# Side-chain swaps in an antibody Fv against 2-hydroxymuconate tautomerase

The starting design is an antibody Fv that sits across a helix end and the neighbouring loops of bacterial 2-hydroxymuconate tautomerase. All structures and binding outcomes here come from a prediction model, not from measurement.

Target: MPVIICECKVGIEASVKAELASEFTKAIREIILSPLDLISVVFHESTSENTYRSGEPTSETLLFCHIRDGRSDGAILSLAKKVSLIWSTSTGQPEDEVEVLVTQYPAKFVVRDGERLPEAPRV

Starting Fv: VH: QVQLVQSGAEVKKPGASVKVSCKAFGYTFTDYYIHWVRQAPGQGLEWVGWIFPGNGNTRYAQKFQGRVTMTRDTSISTAYMELSRLRSDDTAVYYCARQDVGKPIYLDSWGQGTMVTVSS VL: DIQMTQSPSSVSASVGDRVTIACQASQYINNRLNWYQQRPGKAPQLLIYKASTLQSGVPSRFSGSGSGTDFTLTINSLQPEDFATYYCQQGDFYPLTFGGGTKLEIK

A model of the two together, with the target as the first chain:
Amino acid sequence: MPVIICECKVGIEASVKAELASEFTKAIREIILSPLDLISVVFHESTSENTYRSGEPTSETLLFCHIRDGRSDGAILSLAKKVSLIWSTSTGQPEDEVEVLVTQYPAKFVVRDGERLPEAPRV
Amino acid sequence: QVQLVQSGAEVKKPGASVKVSCKAFGYTFTDYYIHWVRQAPGQGLEWVGWIFPGNGNTRYAQKFQGRVTMTRDTSISTAYMELSRLRSDDTAVYYCARQDVGKPIYLDSWGQGTMVTVSS
Amino acid sequence: DIQMTQSPSSVSASVGDRVTIACQASQYINNRLNWYQQRPGKAPQLLIYKASTLQSGVPSRFSGSGSGTDFTLTINSLQPEDFATYYCQQGDFYPLTFGGGTKLEIK
């Protein structure tokens, strides 16, 4: 962890997903100082009838960034803004159709390889 | 004032390539997509693709994949579209148009167009 | 790909008339529908975006309506400069696609 989960529409080419994963990983490392081997990116593509806003079908993308506690509000805002821009400039979906959420977890509640993760770098 | 200024008309033989330029004025070139749209004589409008000058990312309509290359030079605020292996049905006016990355997809400013004629 | 069907393909009208142009998408596009005006020998110009929002500098005699699949451009009290070709365009799904155009001619 960190983990970025992308709730998006079908039709993203494999090469574009690879570009997104690379750019998201770089942004996470640079902005919140996460080790590369802890960073995951997941794509969940769905058809158009599976997403609604204001009770109407929408093509909006929801990007969920799951991170450990310990980063400043400024770093978190910078990450969310960068994630939105990366999505838009790789896919061509404008940012008015992209929403980024950041959820924080106590490091002691994150387990990898049977062990709790250490505290995140402070930024 | 926002302005997109395109290179002049081109006449080409089938099998050749053409490179059209689009120079941007009056806005931050790296914050907007540049789309390319063509119009054959007496016909409607057809989307070719886009480039995002801030990072050079591109997306092309499938019909043009493998024949079109879009590039930019941010030092002179200029976008380029190169179309290769030209054929007579590529004869069209080619427009560049911009779109704000932060806003819904609509093309709020257009270049004057570049006529490309492919004579067989 | 999303097919955009425009009707009519042409219309003859007089100065002062009201004209309505229809545009239909082959699937749901919410409000992601734009209208462009193209005068002879000129580049297209944005008139309306998001189905009903007028671009800055566009006269109020132009209006757009619709949502989902069915959209309408209305021109009230036609002026001489309104005789042009009008295109709808969807911006919801790639590739971006345009309607076939409606040529508005002086009667």
């Amino acid at each position: 962890m960190p983990v970025i989960i992308c709730e998006c529409k079908v039709g993203i080419e494999a090469s574009v997903k690879a570009e997104l994963a690379s750019e998201f990983t770089k942004a996470i490392r640079e902005i919140i100082l996460s080790p590369l081997d802890l960073i995951s990116v997941v794509f969940h593509e769905s058809t158009s009838e599976n997403t609604y806003r204001s009770g109407e079908p929408t093509s909006e993308t929801l990007l969920f960034c799951h991170i450990r506690d310990g980063r400043s509000d400024g770093a978190i805002l910078s990450l969310a803004k960068k994630v939105s821009l990366i999505w838009s400039t790789s896919t061509g979906q404008p940012e008015d159709e992209v929403e980024v959420l950041v959820t924080q977890y106590p490091a002691k509640f994150v387990v990898r390889d049977g062990e709790r993760l250490p505290e995140a770098p402070r930024v | 004032q926002v302005q997109l200024v395109q290179s002049g008309a081109e006449v080409k033989k089938p099998g050749a390539s053409v490179k059209v330029s689009c120079k941007a004025f009056g806005y931050t070139f790296t914050d907007y997509y540049i789309h390319w749209v063509r119009q054959a004589p007496g016909q409607g409008l057809e989307w070719v693709g886009w480039i995002f000058p801030g990072n050079g990312n591109t997306r092309y309509a499938q019909k043009f994949q493998g024949r079109v290359t879009m590039t930019r030079d941010t030092s002179i605020s200029t976008a380029y579209m190169e179309l290769s292996r030209l054929r007579s049905d590529d004869t069209a006016v080619y427009y560049c148009a911009r779109q704000d990355v932060g806003k819904p997809i609509y093309l709020d400013s257009w270049g004057q167009g570049t006529m490309v004629t492919v004579s067989s | 790909d999303i097919q955009m069907t425009q009707s009519p393909s042409s219309v003859s009208a007089s100065v002062g008339d009201r004209v309505t142009i229809a545009c239909q998408a082959s699937q749901y596009i919410n409000n992601r529908l734009n209208w462009y005006q193209q005068r002879p020998g000129k580049a297209p110009q944005l008139l309306i975006y998001k189905a009903s929002t007028l671009q800055s500098g566009v006269p109020s005699r132009f209006s757009g309506s619709g949502s989902g699949t069915d959209f309408t451009l209305t021109i009230n009290s036609l002026q001489p400069e309104d005789f042009a070709t009008y295109y709808c365009q969807q911006g919801d799904f790639y590739p971006l696609t345009f309607g076939g155009g409606t040529k508005l001619e002086i009667k």

Numbering is sequential along each chain. Antibody residues are marked heavy or light, and the rest belong to the target. The heavy chain covers the helix from Leu85 to Thr91 and the following loop through Asp96. The light chain meets Gly92, the acidic pair Asp96 and Glu97, and the loop from Pro57 to Ser59.

## Step 1: heavy Y33F

Heavy Tyr33, in CDR-H1, rests against Gly92 and hydrogen-bonds to the Ser88 backbone. Removing its hydroxyl is predicted to boost binding greatly, making this variant the current lead.

The phenylalanine lies against Thr89 and Gly92, and light Phe93 gains contact with Ser59. Snug packing at this helix end is probably worth more than the hydrogen bond.

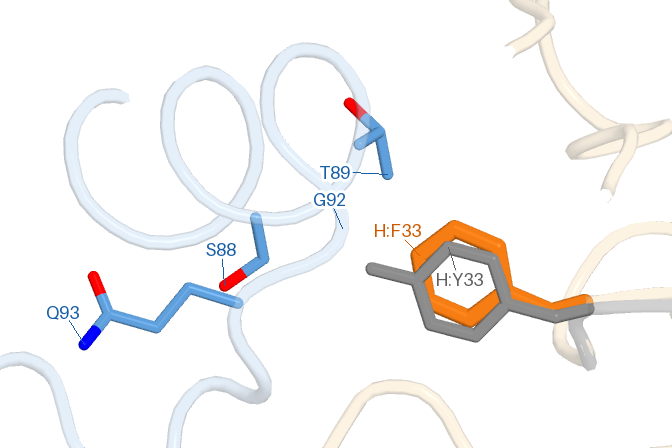
Heavy Y33F, with the old side chain gray, the new one orange, and target Ser88, Thr89, Gly92 and Gln93 blue. Each close-up shows one of several predicted models, with close polar atoms joined by dashes; the text follows the consensus of the predictions, so the two can differ.

## Step 2: light R32K and D92E

Light Arg32 forms salt bridges with Asp96 and Glu97, while light Asp92 hydrogen-bonds to Ser59, close to Glu97. The swaps are predicted to be tolerated without gain, so the lead stands.

The lysine bridges only to Glu97, the glutamate behaves like the aspartate, and some aromatic packing disappears elsewhere. Conserving the charges may be enough.

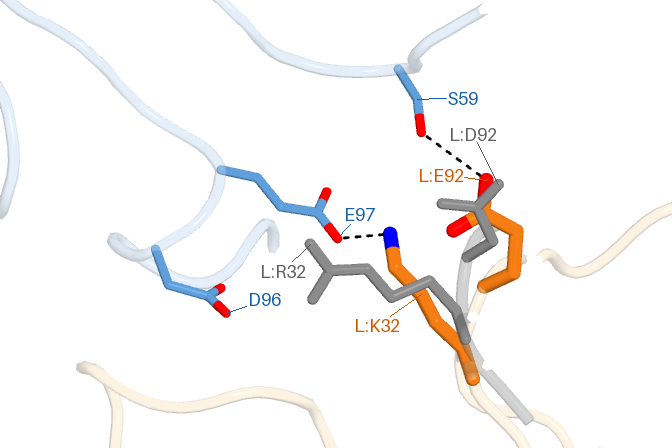
Light R32K and D92E beside target Ser59, Asp96 and Glu97.

## Step 3: heavy F52Y and I105V

Heavy Phe52 leans on Thr89, and heavy Ile105 on Pro94. This variant is far less likely to bind, by the model, and is dropped.

No reliable placement emerges. An added hydroxyl or a shortened aliphatic chain could each spoil a close fit.

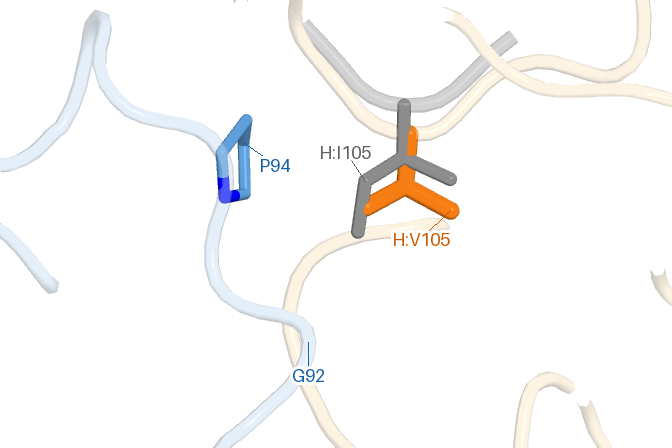
Heavy I105V beside target Gly92 and Pro94.

## Step 4: heavy W50P and P104V

Heavy Trp50 covers Ser90, Thr91 and Gly92, and heavy Pro104 sits against Asp96. Replacing both is predicted to be severely damaging.

The model cannot dock the variant with confidence. Plausible causes include losing the broad indole and reshaping the loops by adding and removing proline.

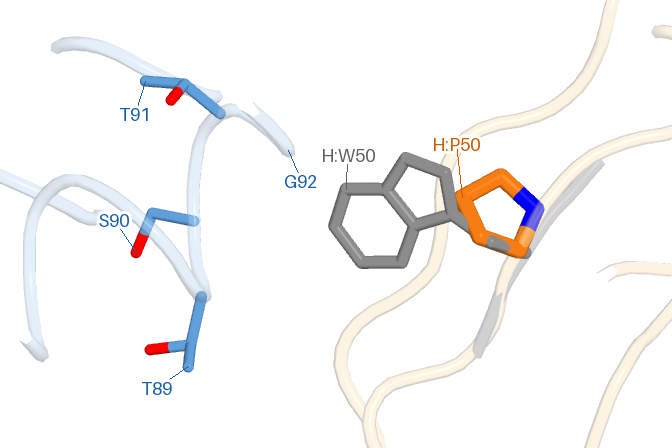
Heavy W50P, overlaid on the earlier pose, with target Thr89 through Gly92.

## Step 5: heavy W50N and N57Y

Heavy Trp50 again gives up its place over the helix end, now along with heavy Asn57, which hydrogen-bonds to Glu19, Ser90 and the Thr89 backbone. The pair is predicted to destabilize the complex greatly.

Its geometry is uncertain. Asparagine probably cannot cover what tryptophan did, and tyrosine may be too bulky for the neighbouring polar network.

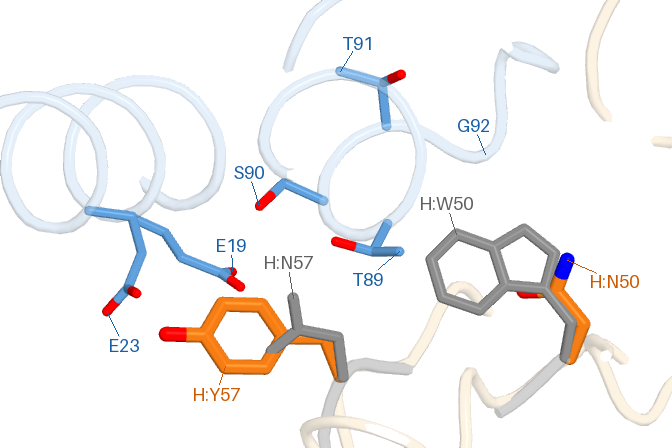
Heavy W50N and N57Y, overlaid on the earlier pose, with target Glu19, Glu23 and Thr89 through Gly92.

## Step 6: heavy V101R and light R32N

Heavy Val101 touches Leu85 and pairs its backbone with that of Glu95, while light Arg32 engages Asp96 and Glu97. The swaps are predicted to diminish binding and are not kept.

Heavy Arg101 retains the valine's contacts and adds a salt bridge to Glu95, but light Asn32 hardly reaches Glu97. The new ion pair may fail to repay those lost.

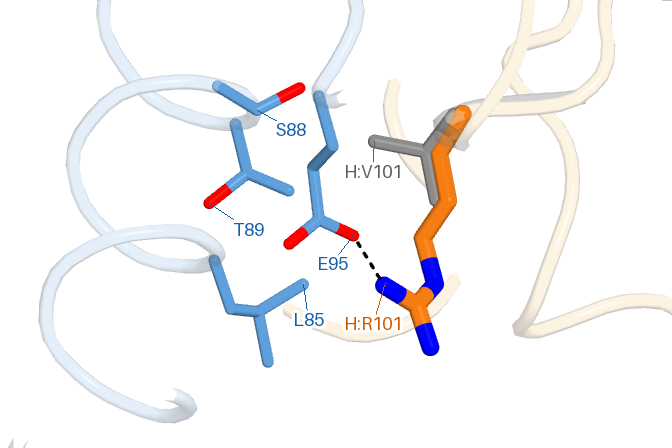
Heavy V101R among target Leu85, Ser88, Thr89 and Glu95.

## Step 7: light R32K

Light Arg32, the partner of Asp96 and Glu97, now changes alone. Predicted binding is essentially unchanged, and the current lead keeps arginine.

Lysine holds Glu97 and hydrogen-bonds to Ser59, which light Asp92 releases. The bridge to Asp96 therefore looks dispensable.

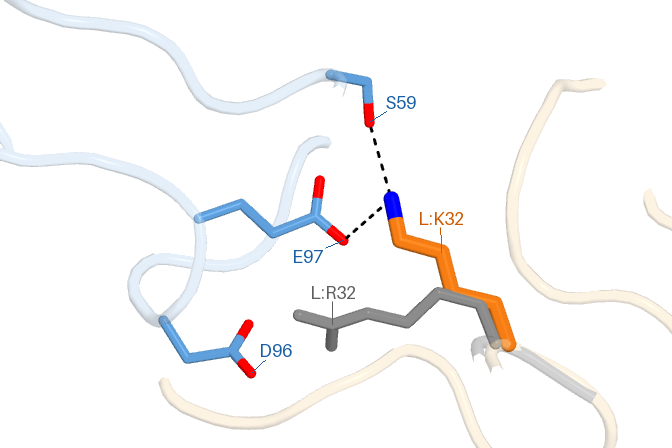
Light R32K with target Ser59, Asp96 and Glu97.

## Step 8: heavy K103D

Heavy Lys103 only grazes Pro94 and Asp96. Reversing its charge is predicted to diminish binding sharply.

There is no trustworthy pose to inspect, but repulsion from Asp96 and Glu97 is a reasonable inference. Charge can matter even where direct contact is slight.

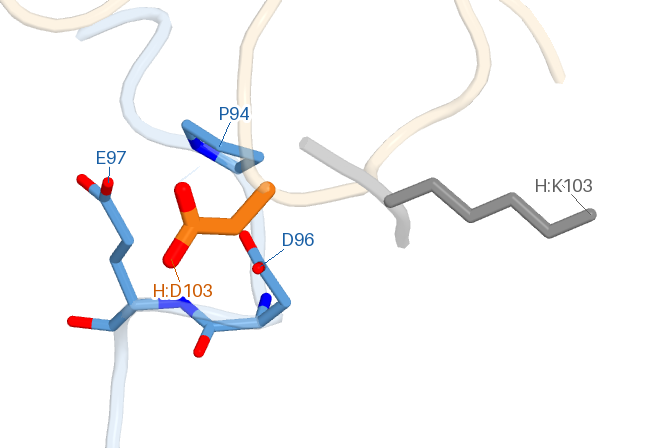
Heavy K103D, overlaid on the earlier pose, near target Pro94, Asp96 and Glu97.

## Step 9: heavy I105E

Heavy Ile105 makes nonpolar contact with Pro94. With glutamate there, the model finds binding far less likely.

It settles on no dependable arrangement. A carboxylate would probably have to shed water against the proline ring, with acidic neighbours offering no compensation.

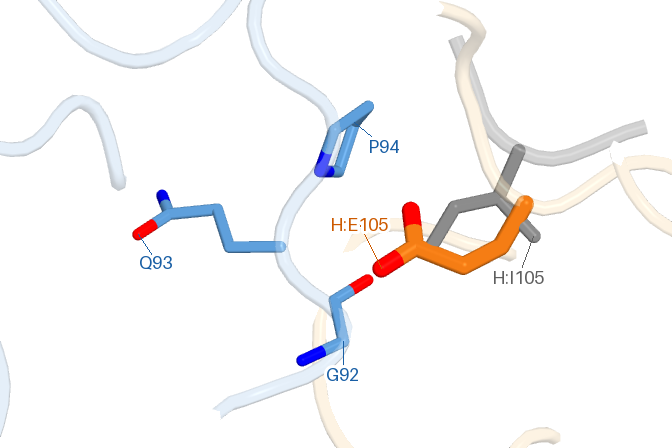
Heavy I105E beside target Gly92, Gln93 and Pro94.

## Step 10: heavy G102K and light N30E

Heavy Gly102 brushes Glu95 and Asp96, and light Asn30 makes only marginal contact with Pro57 in the current lead. The combination is predicted to be advantageous, and both swaps carry forward.

Heavy Lys102 pairs backbone to backbone with Asp96. Light Glu30 nestles against Thr58, hydrogen-bonding to it and to the Ser59 backbone, while light Arg32 trades Asp96 for Ser59. Better engagement of either target loop could explain the gain.

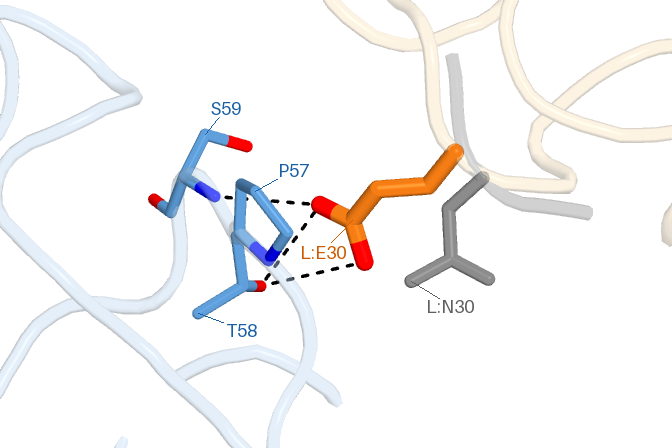
Light N30E alongside target Pro57, Thr58 and Ser59.

## Step 11: heavy R59S and light Y94L

Heavy Arg59 hydrogen-bonds to the Thr91 backbone. Light Tyr94 does likewise at Gly92 and also lies against it. These swaps are predicted to be highly damaging.

The variant has no convincing docked position. Serine is probably too short to reach, and leucine has no hydroxyl to offer the target's backbone.

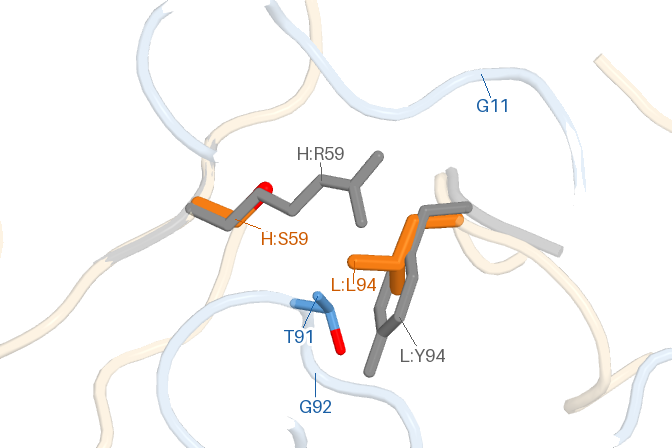
Heavy R59S and light Y94L, overlaid on the earlier pose, with target Gly11, Thr91 and Gly92.

## Step 12: heavy V101P and light F93D

Heavy Val101 contacts Leu85 and the Glu95 backbone, and light Phe93 rests on Lys9. Changing both is predicted to destabilize the complex severely.

The new contacts cannot be read reliably. Proline lacks an amide hydrogen and may disrupt the backbone pairing, while aspartate removes a ring and adds charge near an acidic surface.

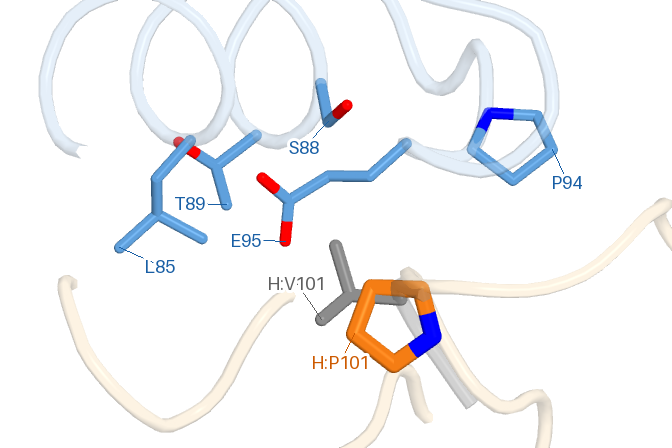
Heavy V101P, overlaid on the earlier pose, near target Leu85, Thr89 and Glu95.

## Step 13: light E30N and F93W

Light Glu30 holds Thr58 and Ser59, and light Phe93 touches Lys9. The model rates this variant about as likely to bind as the current lead, which stays.

Light Asn30 hydrogen-bonds to the Pro57 backbone, light Trp93 meets target Gln93, and light Asp92 gains a salt bridge with Lys9. These contacts may offset those surrendered.

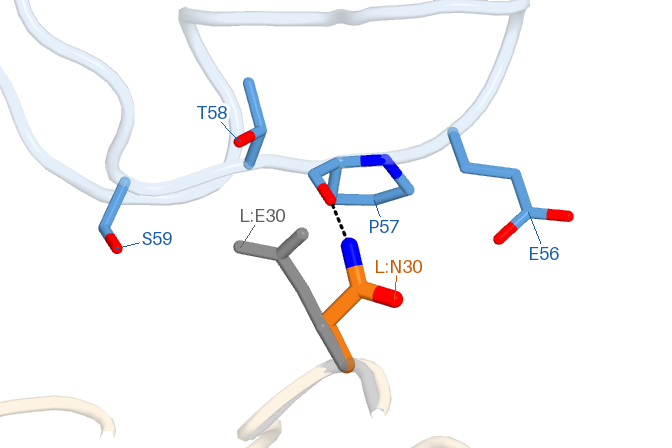
Light E30N beside target Glu56 through Ser59.

## Step 14: light E30W and G91R

Light Glu30 hydrogen-bonds to Thr58 and Ser59, while light Gly91 scarcely contacts Glu97. Enlarging both is predicted to diminish binding greatly.

The tryptophan lies on Ser48 and Pro57 and the arginine bridges to Glu97, but the glutamate's hydrogen bonds vanish and light Tyr28 loses Pro57. The added bulk may displace better contacts than it makes.

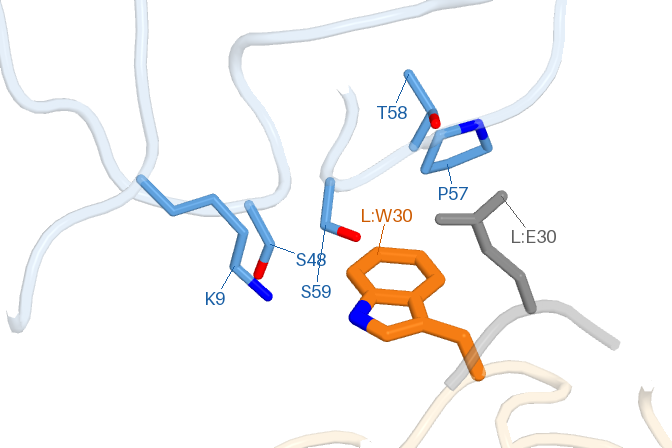
Light E30W with target Lys9, Ser48 and Pro57 through Ser59.

## Step 15: heavy F52M and light R32K

Heavy Phe52 sits on Thr89, and light Arg32 engages Ser59 and Glu97. Together the swaps are predicted to stabilize the complex, and both are kept.

The replacements preserve those contacts, while heavy Trp50 gains Thr91 and heavy Val101 gains Thr89. Flexible methionine may let its neighbours settle against the helix. Lysine alone was neutral earlier, but in a different background, so neither swap can take sole credit.

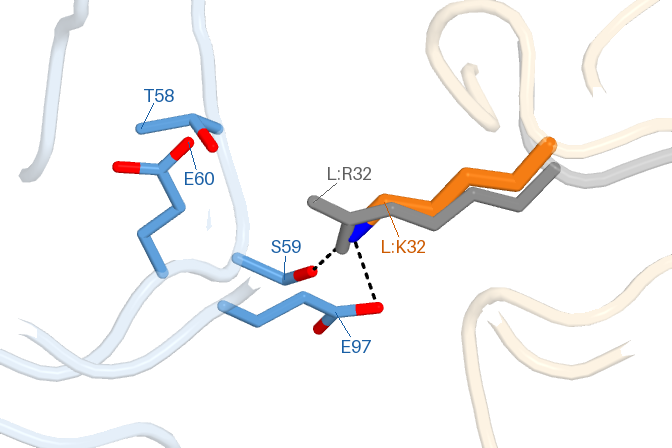
Light R32K among target Thr58, Ser59, Glu60 and Glu97.

## What this target wants from a binder

The best design carries heavy Y33F, F52M and G102K with light N30E and R32K. By the model, it is far more likely to bind than the starting Fv.

Final Fv: VH: QVQLVQSGAEVKKPGASVKVSCKAFGYTFTDYFIHWVRQAPGQGLEWVGWIMPGNGNTRYAQKFQGRVTMTRDTSISTAYMELSRLRSDDTAVYYCARQDVKKPIYLDSWGQGTMVTVSS VL: DIQMTQSPSSVSASVGDRVTIACQASQYIENKLNWYQQRPGKAPQLLIYKASTLQSGVPSRFSGSGSGTDFTLTINSLQPEDFATYYCQQGDFYPLTFGGGTKLEIK

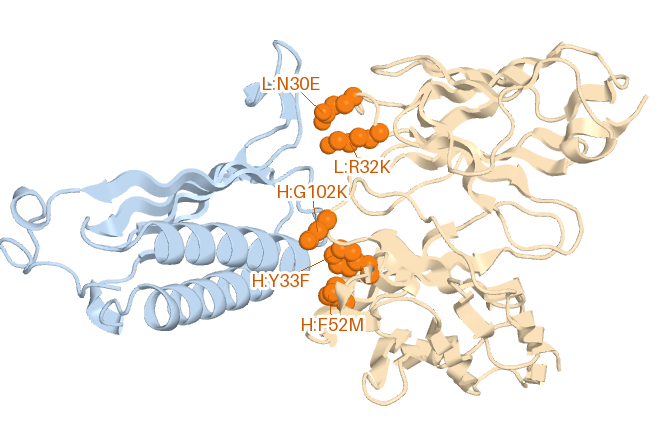
The final complex, with the target pale blue, the binder pale orange and the changed side chains as orange spheres.

At the helix end, the predictions favor nonpolar cover from heavy Phe33, Trp50 and Met52, bordered by hydrogen bonds from heavy Asn55, heavy Asn57 and light Tyr94. Along the following loop, they favor heavy Ile105 against Pro94, heavy Pro104 against Asp96, and backbone pairing through heavy Val101 and Lys102. On the light chain, they favor a positive residue at position 32 for Glu97 and a polar one at 30 for the loop around Thr58.

They argue most directly against acidic side chains at heavy 103 and 105. Paired swaps also caution against replacing heavy Trp50, putting proline at heavy 101, stripping away hydrogen bonds to the target backbone, or crowding light 30 and 91. An extra salt bridge is no assurance of better predicted binding when existing contacts are lost with it.